Designing a nanobody against CutA

The nanobody covers a largely helical surface of the cation tolerance protein CutA from Betaproteobacteria, where nonpolar side chains lie among charged ones and neighbouring loops.

Target sequence: MEVILIITNFPDKTSALTLAQKLIERRAAACINILAESTSIYRWQGETEVSNEIPVLIKTLAKHYRVIEEIIKAIHPYELPEIIAVPVKLGLPAYIQWVADEVTNHS

Starting nanobody: QWQLVESGGGLVQAGGSLRLSCTASGFAVSDNFMGWYRQTAGNEREWVAFITDDGTTKYADSVKGRFTISRDNAKNTVYLQMNSLKPEDTAVYYCAAIDWEYLSLSWGQGTPVTVSS

In silico complex, binder last:
């Protein structure tokens, strides 16, 4: 599986846009979707937290995951940001090829 | 060829201060994401501080308020000012940069810091 979807959540749209713009500008990702605000519910330091977050979907190649993880950590306001990746098992072939082409120029 | 050379490590007593330096060659620190990581024996490298290309800084909670990352663009150097040092800060400290051409991290050789009680 070559293409992945990276999912991360930001506390605000400004920081999400900062990440998205840098990843696109540097051709580290082909496409980034910044979604409408969501409600996140989770436990943190023994307490249940309820917060509003901005989901960010990043389409890229699996080989770039580790560097993108570090970039997100650098930009993200949280000490432990949510960062997970889902392999894209099936997709429209032309779209999958476009994702690969947009990020392949890294020598 | 990109190179990162750390200096300024050493032995210091708890409560003391050190300033680490990382001098870059082959690229401008002002155009890149720069970071400090540290590694203790038997553990993976852990993030300590970042400075982005626009100068925004971020710190791990364990060092926030005690460590300051900065840069001097004229000297092409990034600094880590470490104050109020604790024995748990003992580690080898590494400077890192994002290599946007290969989408990888470039590392320095590391500079050891020992904080005695």
């Amino acid at each position: 599986m070559e293409v992945i979807l990276i999912i991360t959540n930001f506390p605000d749209k400004t920081s999400a846009l900062t990440l998205a713009q840098k990843l696109i500008e540097r051709r580290a990702a082909a496409c980034i979707n910044i979604l409408a605000e969501s409600t996140s519910i989770y436990r943190w330091q023994g307490e249940t937290e309820v917060s509003n977050e901005i989901p960010v979907l990043i389409k890229t190649l699996a080989k770039h995951y580790r560097v993108i993880e570090e970039i997100i950590k650098a930009i993200h306001p949280y000490e432990l940001p949510e960062i997970i990746a889902v392999p894209v098992k099936l997709g429209l072939p032309a779209y999958i090829q476009w994702v690969a082409d947009e990020v392949t120029n890294h020598s | 060829q990109w190179q990162l050379v750390e200096s300024g490590g050493g032995l210091v007593q708890a409560g003391g201060s050190l300033r680490l330096s990382c001098t870059a060659s082959g690229f401008a620190v002002s155009d890149n994401f720069m970071g400090w990581y540290r590694q203790t024996a038997g553990n993976e490298r852990e993030w300590v501080a970042f400075i982005t290309d626009d100068g925004t800084t971020k710190y791990a909670d364990s060092v926030k308020g005690r460590f300051t990352i900065s840069r001097d663009n004229a000297k092409n150097t990034v600094y880590l000012q470490m104050n109020s040092l604790k024995p748990e800060d003992t580690a080898v400290y590494y400077c890192a940069a994002i290599d946007w051409e290969y989408l990888s991290l470039s590392w320095g050789q590391g500079t050891p810091v020992t904080v005695s009680s």

Numbering runs sequentially along each chain and follows no antibody scheme. At the start, binder F33, F50, I98, W100 and L103 cover a nonpolar stretch formed by target A28, V67, I71, A74 and I75. Target K22, R26, E70 and E79 offer charged partners nearby. Every structure and binding change here is a computed prediction, not an experimental observation.

All substitutions are in the binder. Each step modifies the current lead, the best design so far, and is compared with it.

What happens with F to L at position 33, in CDR1?

Prediction: Binding is expected to stay about the same, so the starting design remains the current lead. The ring rests against target K22, A74 and I75, while leucine keeps only A74. Binder I98 gains contact with target V67, which may compensate.

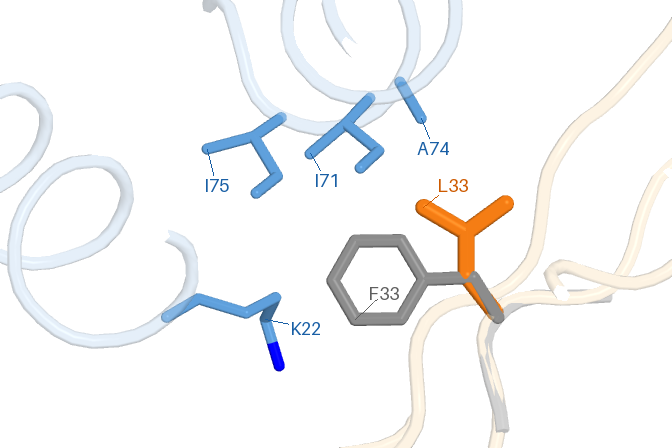
F to L at position 33, with the old side chain gray, the new one orange, and target K22, I71, A74 and I75 blue. These views use one predicted model apiece and draw its polar contacts as dashes; only those that persist from model to model count as bonds in the text.

How does CDR3 take I to V at position 98, W to Y at 100, E to D at 101 and L to F at 103?

Prediction: The set is predicted to diminish binding and is dropped. The shorter valine loses target I71, and the backbone hydrogen bonds to target H106 disappear. New salt bridges to target K22 and R26 apparently do not make up the difference.

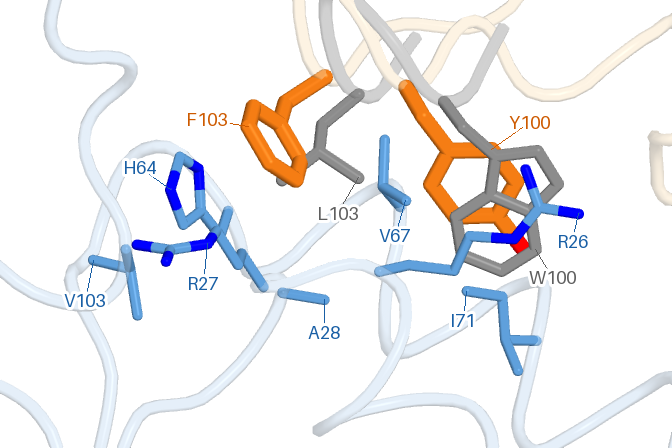
L to F at position 103 and W to Y at 100, with target R26, A28, H64, V67 and I71.

What about F to E at position 33, F to M at 50, W to E at 100 and Y to L at 102?

Prediction: This step is predicted to diminish binding greatly and is discarded. Aromatic rings vanish from all three CDRs, and no reliable placement emerges. Putting charges where rings covered target I71, A74 and I75 is a plausible cost.

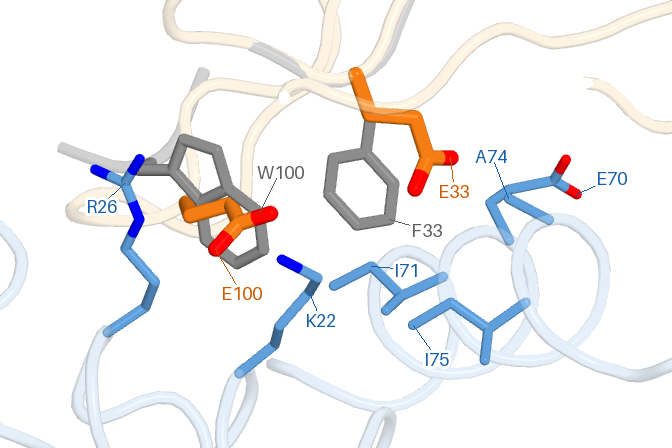
F to E at position 33 and W to E at 100, laid onto the earlier design's pose beside target K22, R26, I71, A74 and I75.

What follows from L to M at position 103 and L to I at 105, both in CDR3?

Prediction: The pair is predicted to boost binding and becomes the current lead. Flexible methionine keeps target A28, H64 and V67 and trades H106 for nonpolar I68, while position 105 still only grazes the target. Binder D53 gains a salt bridge to target R26, and binder K58 and I98 add packing, though W100 loses its backbone hydrogen bond. Methionine may fit better, but neither substitution is tested alone.

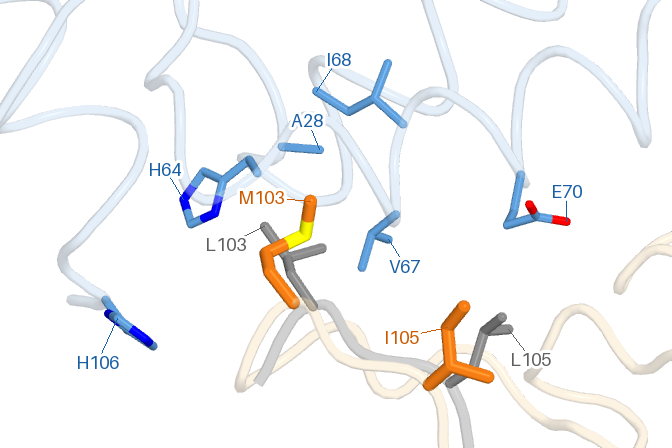
L to M at position 103 and L to I at 105, with target A28, H64, V67, I68 and E70.

Does D to E at position 31, in CDR1, matter?

Prediction: Modelled binding is essentially unchanged, and the substitution is not kept. Either residue bonds to target R26 through its own backbone, so side-chain length probably matters little.

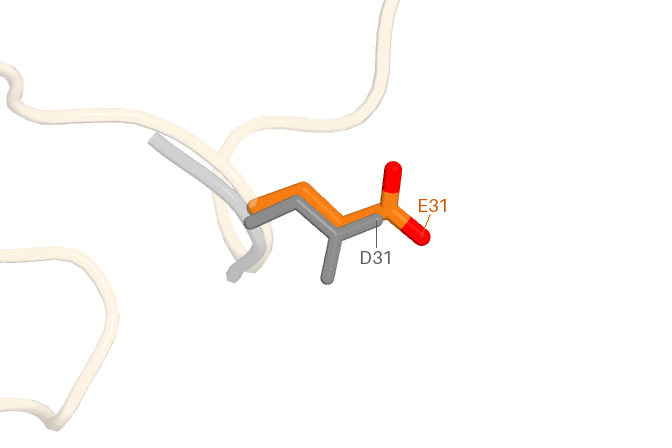
D to E at position 31, with no target residue near enough to draw.

What of F to Y at position 50, in CDR2, with M to Q at 103?

Prediction: Together they are predicted to diminish binding sharply, so the current lead stands. Tyrosine adds a hydrogen bond to target E70, and glutamine bonds to the backbone of target R26 and R27. But position 103 gives up target V67 and I68, and binder I98 also leaves V67. The polar bonds may not repay the lost nonpolar cover.

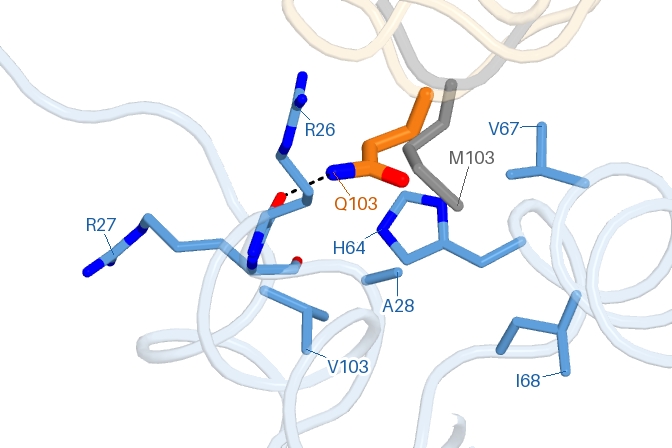
M to Q at position 103, with target R26, R27, V67 and I68.

Where do T to N at position 52, in CDR2, and I to L at 105 take us?

Prediction: The combination is predicted to diminish binding and is set aside. Both new side chains merely skim the target, but binder F33 loses target K22 and I75, suggesting an indirect cost.

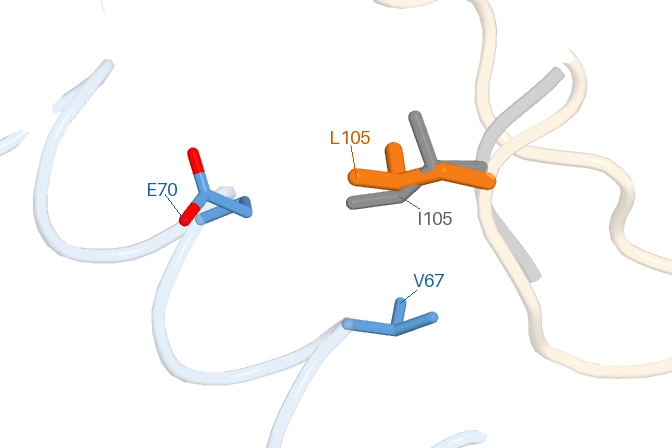
I to L at position 105, with target V67 and E70.

What if we make W to E at position 100 and E to T at 101?

Prediction: These are predicted to diminish binding greatly and are not kept. Threonine retains the contact with target H106. Glutamate forms a salt bridge with target R26 but loses tryptophan's packing against K22, R26 and I71, and binder I98 leaves target V67. An exposed charge pair may be a poor exchange.

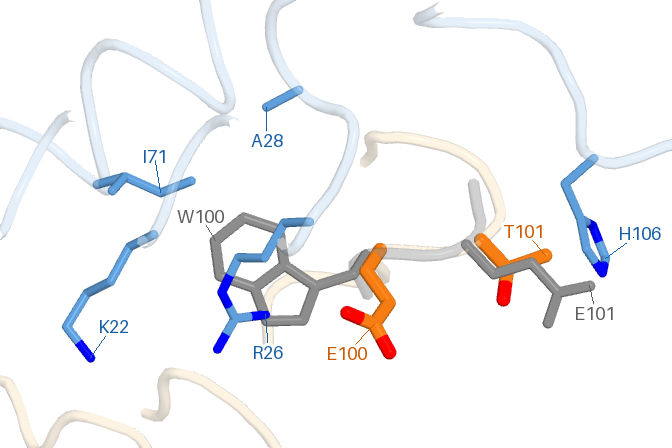
W to E at position 100 and E to T at 101, with target K22, R26, I71 and H106.

How does T to D at position 52 fare alone?

Prediction: It is predicted to diminish binding, so threonine stays. Threonine has no steady partner, and aspartate only brushes target K22, so the contacts do not explain the result. Another acid beside binder D53 and D54 may be unfavorable.

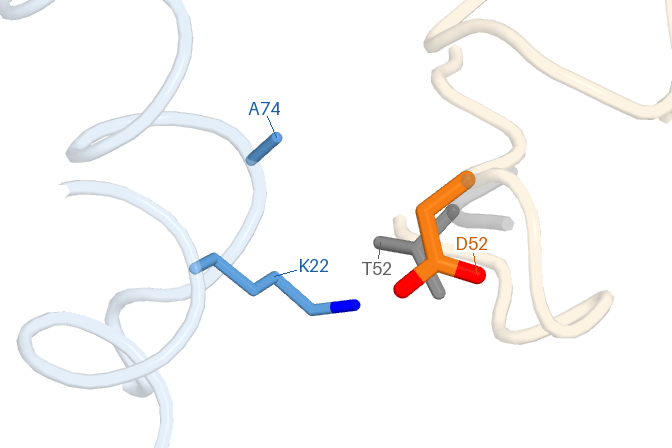
T to D at position 52, with target K22 and A74.

And I to M at position 98?

Prediction: Computed binding holds about level, and isoleucine stays. Packing shifts from target V67 and I71 to E70, while binder W100 picks up target A28, apparently an even trade.

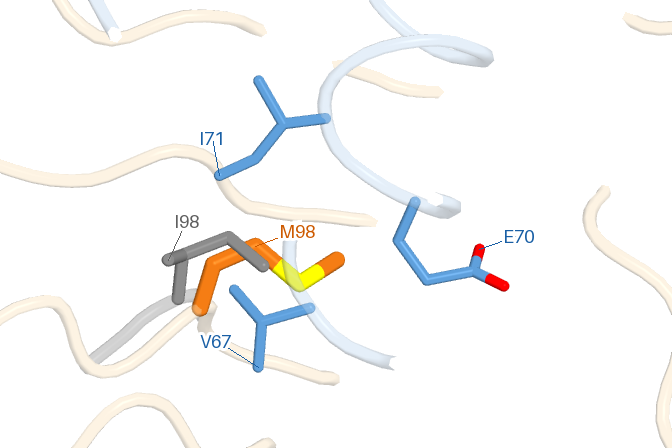
I to M at position 98, with target V67, E70 and I71.

What comes of F to D at position 33 with M to Y at 103?

Prediction: Little change in binding is expected, and the current lead remains. Aspartate gives up target A74 and I75 but contacts I71 and forms a salt bridge with K22. Tyrosine bonds to the backbone of target R27 and V103 and, unlike the earlier glutamine, still covers V67. A gain at one position could hide a loss at the other.

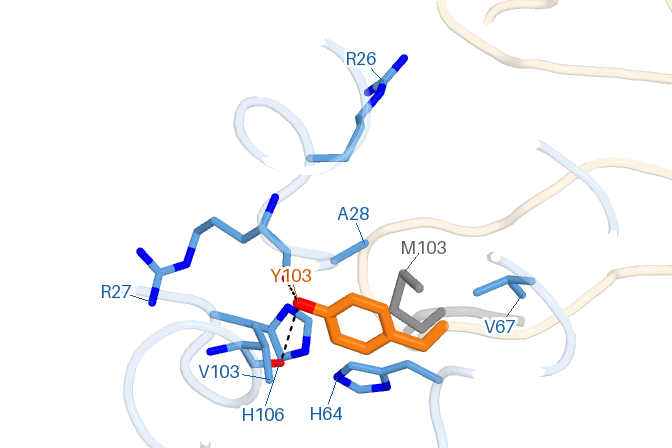
M to Y at position 103, with target R27, A28, H64, V67 and V103.

How about D to E at position 31, F to Y at 33, W to D at 100 and E to T at 101?

Prediction: This set is predicted to diminish binding severely and is dropped. Tyrosine preserves phenylalanine's contacts, but position 31 loses its backbone bond to target R26, and position 101 leaves target H106. Aspartate pairs with R26 while losing target K22 and I71, much as glutamate did.

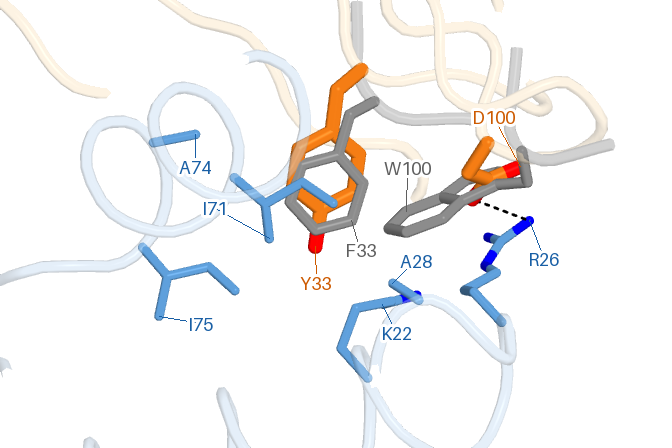
F to Y at position 33 and W to D at 100, with target K22, R26, I71, A74 and I75.

What results from D to E at position 31, F to I at 50, K to S at 58 and I to L at 98?

Prediction: The step is predicted to diminish binding greatly and is discarded. Its placement is uncertain, so only the old contacts guide us. Binder K58, in CDR2, bonds to the backbone of target K73, H76 and Y78, probably beyond serine's reach. The ring lying against target K73 and A74 is also gone.

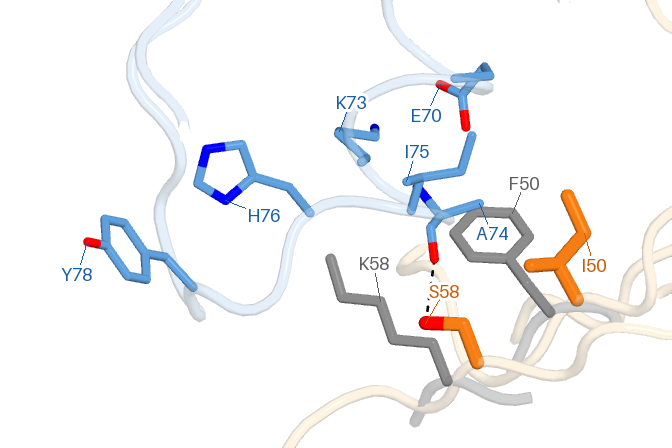
K to S at position 58 and F to I at 50, with target K73, A74, H76 and Y78.

What do D to E at position 31, W to T at 100, E to T at 101 and Y to E at 102 do together?

Prediction: They are predicted to boost binding, and all pass into the current lead. T100 covers less than tryptophan but both packs against target R26 and hydrogen bonds to it. E31 keeps its backbone bond, positions 101 and 102 have no lasting contact, and binder I98 shifts from target V67 to E70. A small neutral partner may suit R26, though no single substitution can take the credit.

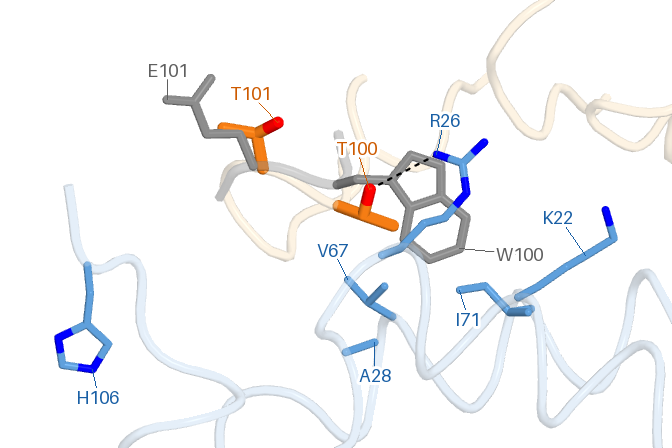
W to T at position 100 and E to T at 101, with target K22, R26, I71 and H106.

What about F to D at position 33 with T to R at 100?

Prediction: This pair is predicted to diminish binding steeply and is rejected. The variant has no dependable pose. Arginine may repel target R26, and F33 by now spans target K22, R26, I71, A74 and I75, so replacing it may cost more than before.

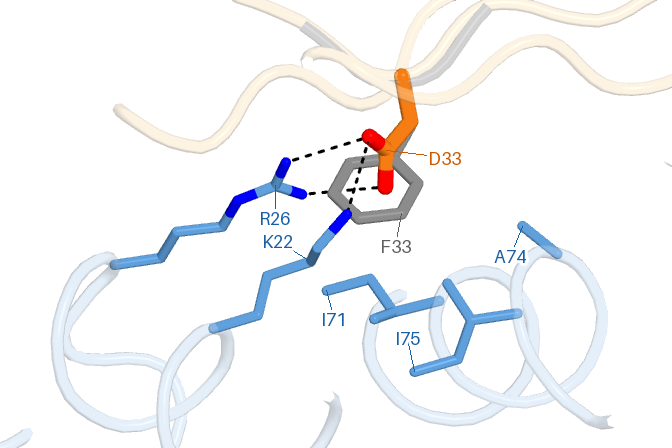
F to D at position 33, with target K22, R26, I71, A74 and I75.

What does T to I at position 52 do?

Prediction: It is predicted to boost binding and joins the current lead. Threonine here lightly touches target A74 and I75, and isoleucine also brushes K22. Such faint contacts explain little, but a nonpolar side chain may suit the edge of this patch.

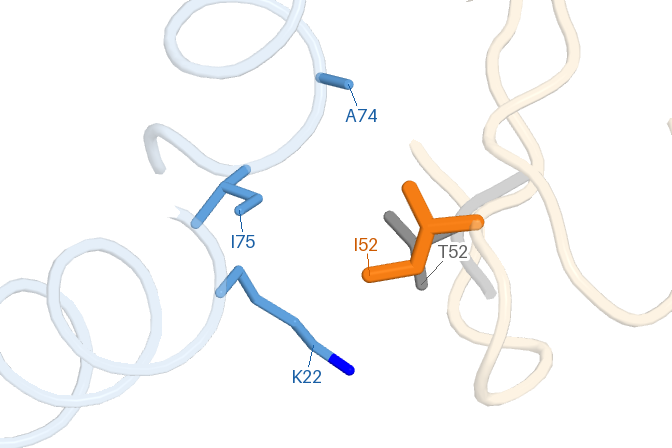
T to I at position 52, with target K22, A74 and I75.

How do F to I at position 33, I to F at 52, T to R at 101 and S to Y at 104 fare?

Prediction: They are predicted to diminish binding greatly and are not kept. With no trustworthy placement, the cause is unclear. Losing the broad contact of F33 may matter, as may adding bulk at positions that only grazed the target.

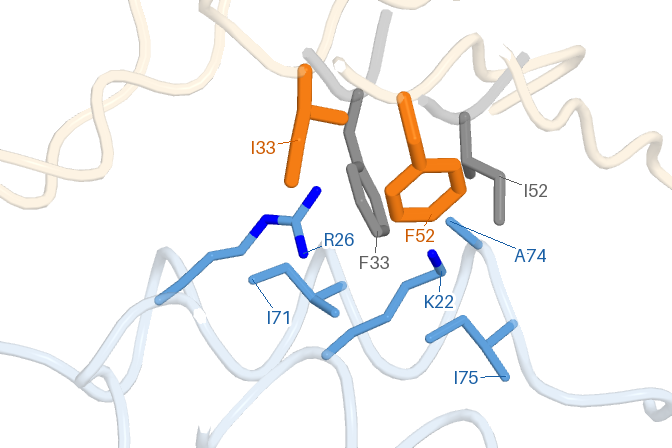
F to I at position 33 and I to F at 52, with target K22, R26, I71, A74 and I75.

What happens with K to V at position 58, T to F at 100, M to L at 103 and S to V at 104?

Prediction: This step is predicted to diminish binding sharply, leaving the current lead in place. Valine cannot make lysine's hydrogen bonds to the target backbone. Phenylalanine reaches target I71 and bonds through its backbone to N105, but forfeits the hydrogen bond to R26. Leucine loses target V67, which position 104 still only skims. The costs cannot be separated.

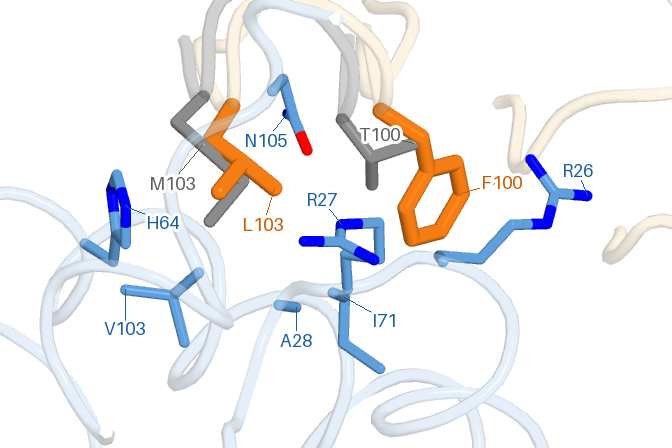
M to L at position 103 and T to F at 100, with target R26, A28, H64, I71 and N105.

The best design overall carries E31, I52, T100, T101, E102, M103 and I105. Together these substitutions are predicted to boost binding greatly over the start, with a confidently modelled interface.

Final nanobody: QWQLVESGGGLVQAGGSLRLSCTASGFAVSENFMGWYRQTAGNEREWVAFIIDDGTTKYADSVKGRFTISRDNAKNTVYLQMNSLKPEDTAVYYCAAIDTTEMSISWGQGTPVTVSS

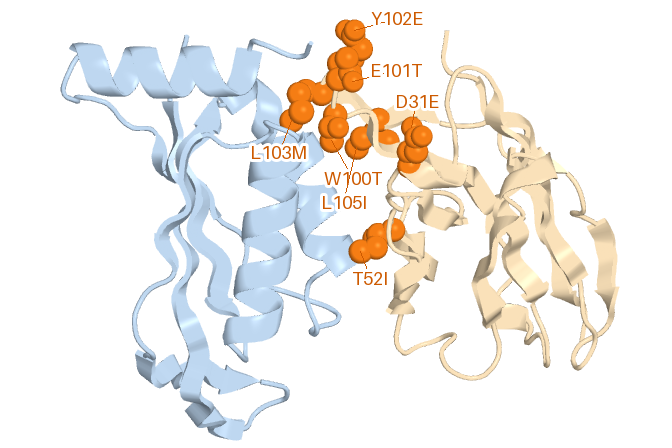
The whole final complex, with the target pale blue, the binder pale orange and side chains that differ from the start as orange spheres.

What, then, does this target want? The predictions favor nonpolar cover over its helices: binder F33 on target I71, A74 and I75, binder F50 on target K73 and A74, and binder I98 on target E70 and I71. They favor a residue such as methionine at 103 that reaches target A28, H64 and V67, and isoleucine at 52, the only gain traced to a single substitution. There is some latitude, since leucine at 33 and methionine at 98 are each tolerated when tried.

Around that cover, the favored design directs binder K58 to the target backbone, framework Y37 to target E70, binder D53 and D54 to target K22, and binder D53, T100 and the backbone of E31 to target R26. The predictions disfavor aspartate at 52. On the evidence of combined substitutions only, they also argue against a charge of either sign at 100, a short replacement for K58, replacing F50, and glutamine at 103.